# Design review: a minibinder against the immunity protein CdiI-YPIII

Target, CdiI-YPIII from Yersinia pseudotuberculosis serotype O:3: MNDIVKSAWASVKMNTDFICVDTYSGYRSNQLDPLGVQHLSSPDVSDLDLGEMVKDALSHSRFVLPAPRTDIWIHPEVTFDLDLYDSRRTVERYDEWVKKLMVHYGYKTKRALFKDMKSCDICCNHDAITISPTRHEKLEVWGGTGLKGSDNVILSVDSSPTEIGAGLRLALSRCKG

Starting binder, 63 residues: MLEIYGFMFDSKDFKHLEEEFKKKLEKKKKEVEKKAGRKLTYEEFFAGHSKIGDDLIDELDNE

The binder's first strand paired with the target backbone at Trp142, and its second with the backbone at Asn30. Its first helix lay near target Glu137, its second faced a helical patch around target Ser87 and Val91, and its third presented acidic side chains to target Arg28 and Arg69.

All structures were computed, as was every judgment of whether a change strengthened, weakened or maintained binding; nothing was measured. Substitutions refer to the binder, and each variant was made from, and compared with, the best design so far.

## The arginine pair and the helical patch

D58E ranked worse and was dropped. Binder Asp58, in the third helix, had formed salt bridges with target Arg28 and Arg69, whereas the longer glutamate reached only Arg69. The charge was unchanged, so its placement probably mattered.

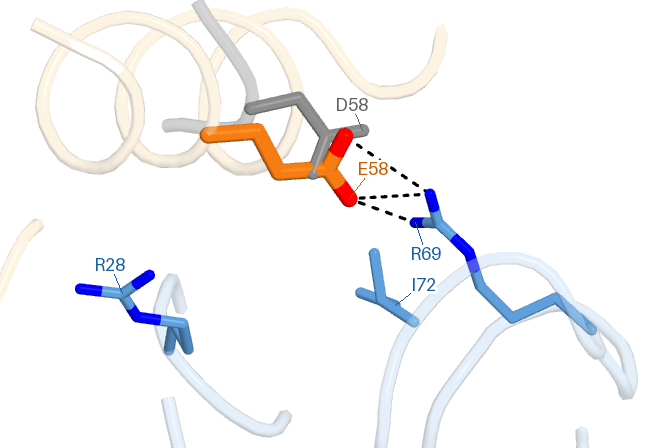
D58E near target Arg28, Arg69 and Ile72, with the old side chain gray, the new one orange and target residues blue. Only one of the repeated predictions is pictured each time, with dashes for its possible hydrogen bonds; the text counts only contacts that most of the models share.

Y5G+E43L was predicted to destabilize the complex and was not kept. In the binder's second helix, Leu43 lay against target Val91 and Tyr94, removing a negative charge near target Asp95 and Glu140 but also a salt bridge to Lys110. In the loop between the binder's strands, Gly5 gave up most of the tyrosine's contact with target Tyr94 and Glu140.

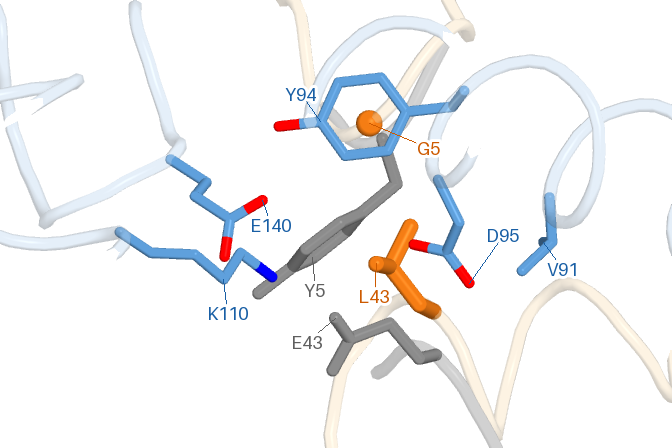
E43L and Y5G beside target Val91, Tyr94, Asp95, Lys110 and Glu140.

I4T+E18D+G48A+H49V was less likely to bind, by the model, and was set aside. Previously, binder Ile4 had touched target Val141, binder Glu18 and His49 had hydrogen-bonded to target Gly144 and Ser87 respectively, and binder Gly48 had lacked a consistent partner. The variant could not be placed reliably, so its contacts offered no explanation.

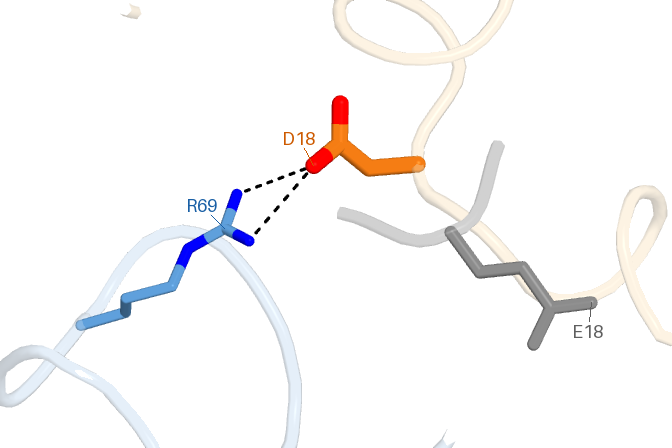
E18D near target Arg69, with the old binder laid onto the new pose.

D13N+F14Y+K51G+D58E ranked better and became the best design so far. Binder loop positions 13 and 14 had no persistent target contact before or after. Gly51 lost most of the lysine's contacts with target Pro66, Tyr85 and Ser87, and Glu58 again bridged only to target Arg69, while binder Phe7 gained contact with target Val91. Since D58E alone had been unfavorable, the benefit presumably involved the other substitutions, though the contacts did not show how.

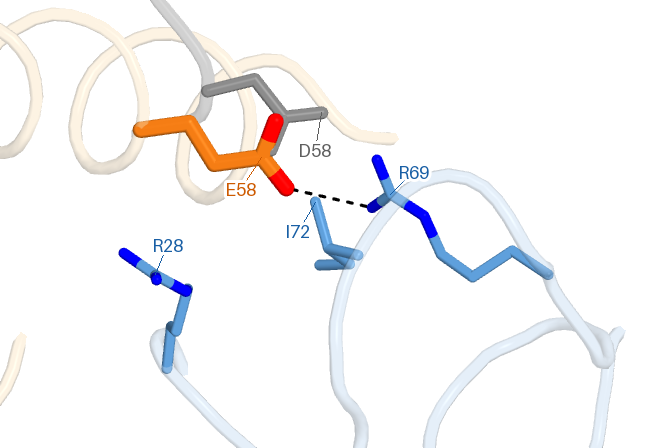
D58E with target Arg28, Arg69 and Ile72.

Y5G+E43L, on this new background, gave a slight predicted gain and was carried forward. Binder Leu43 again met target Val91 and Tyr94, a surface suited to a nonpolar side chain, and Gly5 only grazed the target. This time binder Glu43 had already lost its salt bridge to target Lys110, which may have made it cheaper to replace.

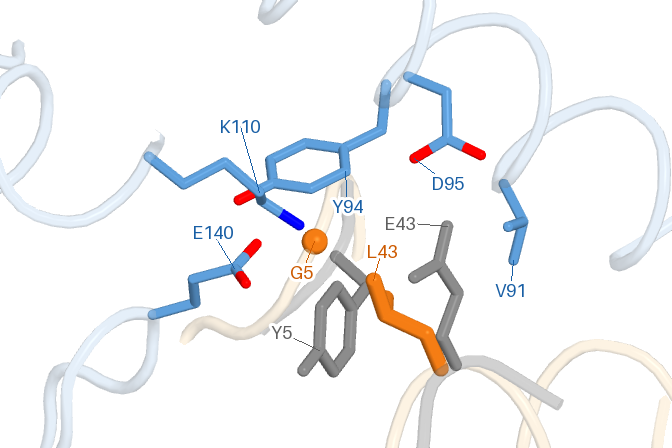
E43L and Y5G among target Val91, Tyr94, Asp95, Lys110 and Glu140.

## The first strand and its adjoining loop

With I4H+G6I the modelled interface deteriorated, and the pair was discarded. Binder His4 kept the contact with target Val141 and added a backbone hydrogen bond to Glu140. Binder Ile6 reached target Tyr94 but lost the glycine's backbone pairing with target Leu32. Glycine allows backbone angles that branched residues resist, which may have mattered in this loop, but neither substitution was tested alone.

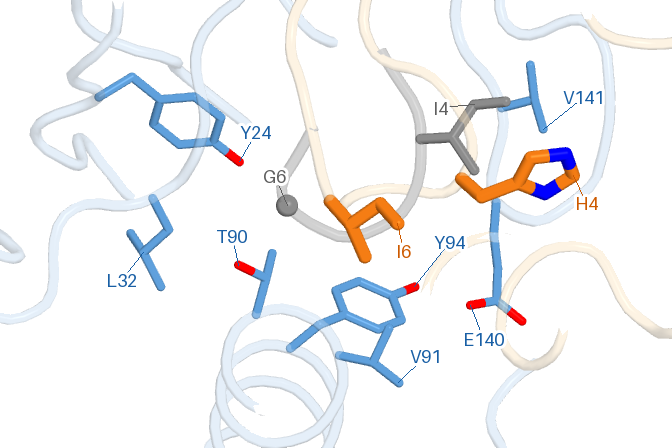
G6I and I4H with target Tyr24, Leu32, Thr90, Val91, Tyr94, Glu140 and Val141.

G5Y+S11I+N13S+L43E ranked far worse and was rejected. Restoring binder Glu43 recovered the salt bridge to target Lys110, but sacrificed nonpolar contact and put a charge back near target Asp95 and Glu140. Binder Tyr5 engaged target Glu140, while binder Ile11 and Ser13 found no regular partner. The loss was much larger than the earlier gain at positions 5 and 43, suggesting that the other substitutions, or the combination, contributed.

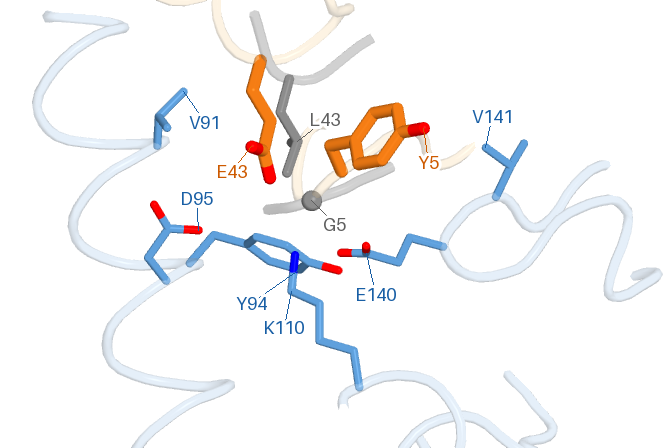
L43E and G5Y near target Val91, Tyr94, Asp95, Lys110, Glu140 and Val141.

I4T alone brought a predicted loss, so isoleucine stayed. The threonine still touched target Val141 and added a hydrogen bond to the Glu140 backbone, but binder Met1 and Glu18 lost their hydrogen bonds to target Gly144. A larger, nonpolar side chain probably suited the valine better.

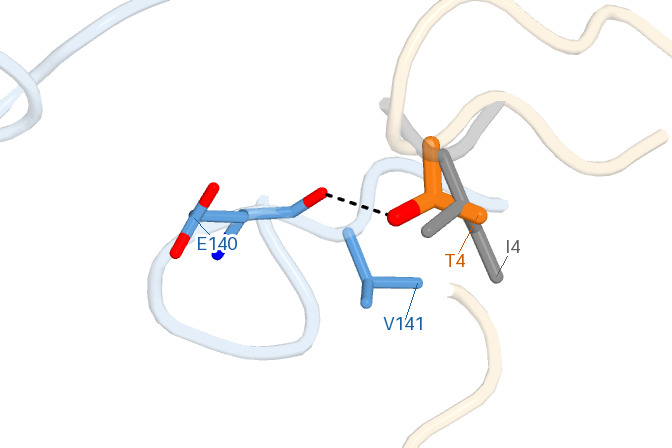
I4T beside target Glu140 and Val141.

## The first helix and the target's sheet

H16V+K22R was predicted to stabilize the complex and became the best design so far. Binder Arg22, in the first helix, preserved the lysine's salt bridge with target Glu137, and loop position 16 made no lasting contact as either residue. Binder Met8 gained contact with target Trp9, but other contacts disappeared, leaving the improvement largely unexplained.

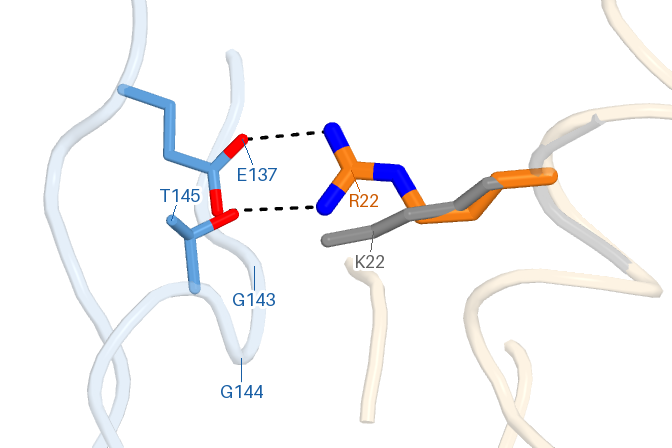
K22R with target Glu137, Gly143, Gly144 and Thr145.

M8G+E18L ranked about the same and was not adopted. Binder Met8, in the second strand, had covered target Trp9, Ser11, Tyr24, Asn30 and Asp121; glycine retained only the backbone pairing with Asn30. Binder Leu18 lost the glutamate's hydrogen bond to target Gly144. Either the methionine contributed less than its contacts implied, or other changes compensated, such as the new hydrogen bond from binder Glu3 to target Ser119.

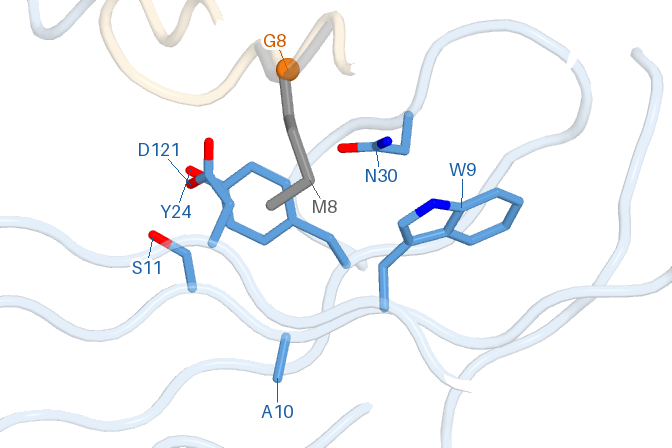
M8G against target Trp9, Ala10, Ser11, Tyr24, Asn30 and Asp121.

E3M+N13E made binding less likely, by the model, and was dropped. Binder Glu3, in the first strand, had hydrogen-bonded to target Ser11 and Tyr24 and formed a salt bridge with target Lys13. Methionine kept only the backbone pairing with target Trp142. Binder Glu13 gained a salt bridge to target Arg28, which plausibly failed to make up for that polar network.

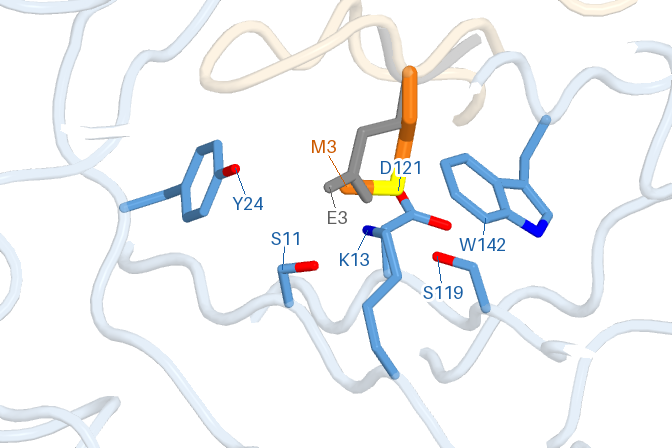
E3M among target Ser11, Lys13, Tyr24, Ser119, Asp121 and Trp142.

## The phenylalanines near target Ser87

F46T produced a large predicted loss and was discarded. Both residues, in the binder's second helix, hydrogen-bonded to target Ser87 through their backbone, so direct contact did not explain the result. Distant contacts shifted, with binder Met1, Met8 and Asp54 losing packing against target Ser132, Trp9 and Arg28 respectively. The aromatic ring may have supported the binder's own fold, and threonine is also a poor helix former.

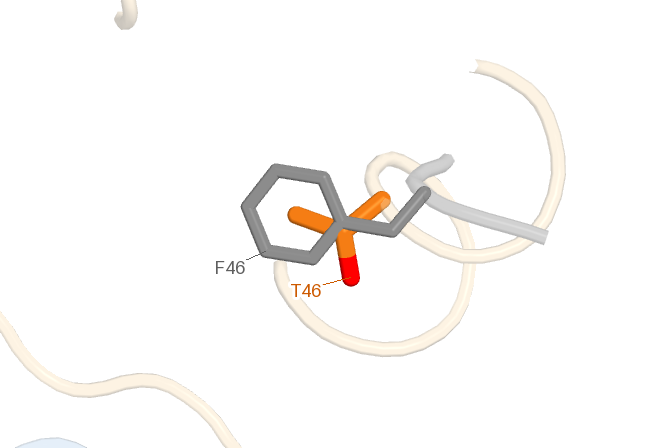
F46T, with no target residue close enough to be drawn.

M1L+G5V+F7V+E58F ranked far worse, and none of it was kept. Binder Phe7 had rested against target Ser87, Thr90 and Val91, a patch the smaller valine scarcely reached. Binder Val5 gained contact with target Tyr94 and Glu140, but neighboring Gly6 lost its backbone bond to target Leu32. Binder Leu1 exchanged target Ser132 for Thr134, and binder Phe58 added contact with target Arg28. Losing the Phe7 ring was a plausible cause, though not an isolated one.

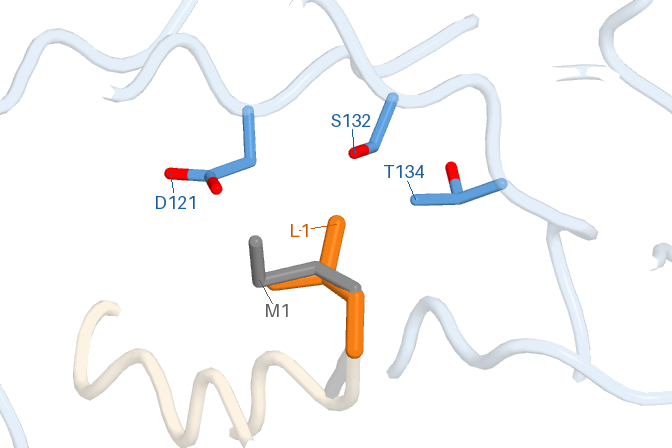
M1L near target Asp121, Ser132 and Thr134.

## The rim of the interface

With S11F the modelled interface improved slightly, and the substitution was retained. Neither residue at this binder loop position touched the target consistently, so the effect was probably indirect. Nearby, binder Tyr14 gained contact with target Arg28 and a hydrogen bond to the Tyr27 backbone; elsewhere, binder Gly5 paired with the backbone of target Glu140.

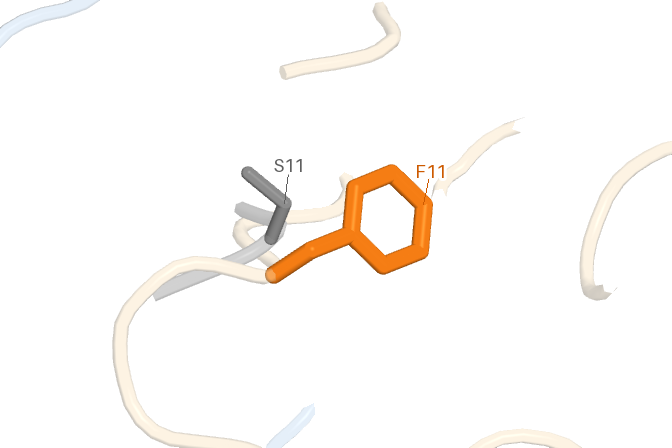
S11F, with no target residue within drawing distance.

R22K ranked better and was carried forward. The restored lysine kept the salt bridge to target Glu137 and added a hydrogen bond to Thr145, while binder Asp54 regained its salt bridge with target Arg28. This suggested that the earlier gain from H16V+K22R had owed more to Val16, although the background had since changed.

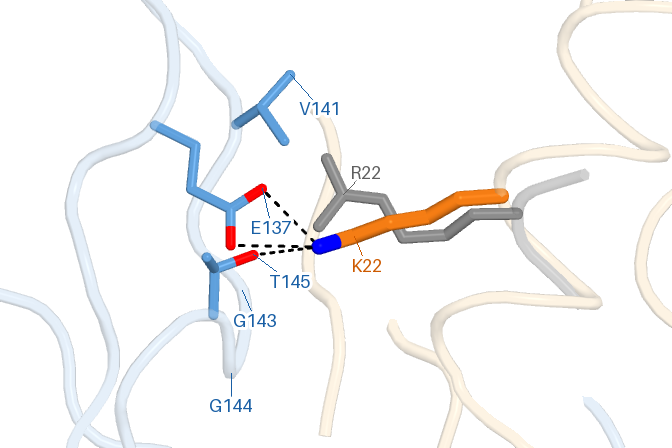
R22K beside target Glu137, Val141, Gly143, Gly144 and Thr145.

M1H was predicted to destabilize the complex, so methionine remained. At the binder's N-terminus, histidine preserved contact with target Asp121 and Ser132 and added hydrogen bonds to Ser132 and Gly144. However, binder Met8, Glu18 and Asp54 each lost an interaction. The flexible methionine may have fitted with less disturbance than a rigid ring.

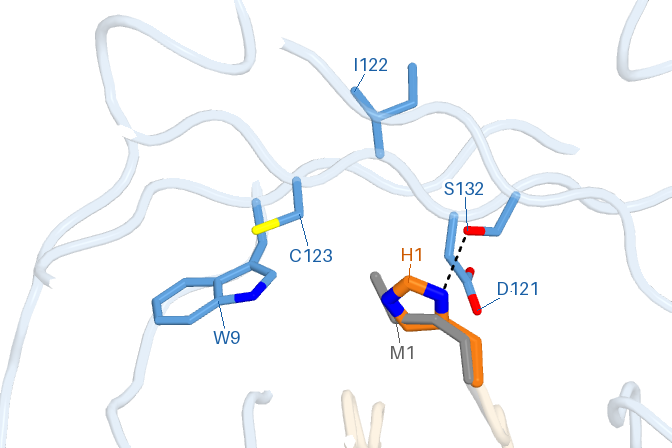
M1H with target Trp9, Asp121, Ile122, Cys123 and Ser132.

## The whole interface

The best design overall carried Y5G+S11F+D13N+F14Y+H16V+E43L+K51G+D58E. It ranked far better than the start, and its interface was predicted with confidence.

Final binder: MLEIGGFMFDFKNYKVLEEEFKKKLEKKKKEVEKKAGRKLTYLEFFAGHSGIGDDLIEELDNE

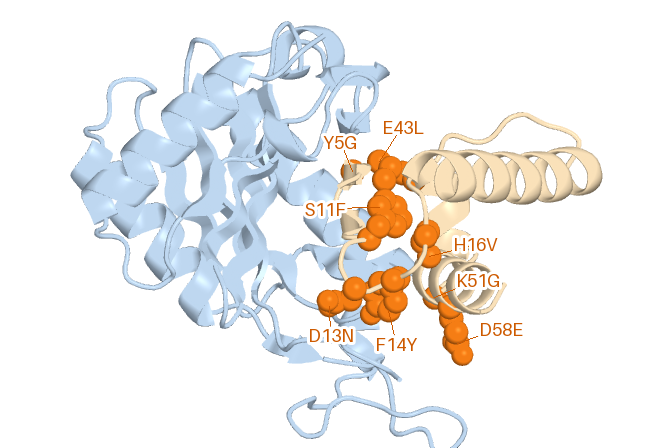
The final complex, with the target pale blue, the binder pale orange and side chains that differ from the start as orange spheres.

The predictions favored a binder whose strands and connecting loop paired with the target backbone at Asn30, Leu32, Glu140 and Trp142. Along that binder segment they preferred methionine at position 1, glutamate at 3 for target Ser11, Lys13 and Tyr24, and nonpolar isoleucine at 4 for target Val141. Glycines at 5 and 6 and an aromatic ring at 7 also featured in the best design, although the evidence for these and for Glu3 came from combined substitutions. Binder Met8 made broad contact but appeared dispensable alongside E18L.

In the binder's helices, the predictions favored lysine over arginine at 22 for target Glu137 and Thr145, and phenylalanine at 46, probably for structural support. Leucine at 43 suited target Val91 and Tyr94, though its pairing with Gly5 depended on the background. Acidic residues at 54 and 58 complemented target Arg28 and Arg69.

The changes to avoid, by the model, were replacing binder Phe46 with a small polar residue and, less certainly, shrinking Phe7, removing the charge of Glu3 or adding bulk at Gly6. Polar replacements at binder positions 1 and 4 were also disfavored, even when they added hydrogen bonds to the target.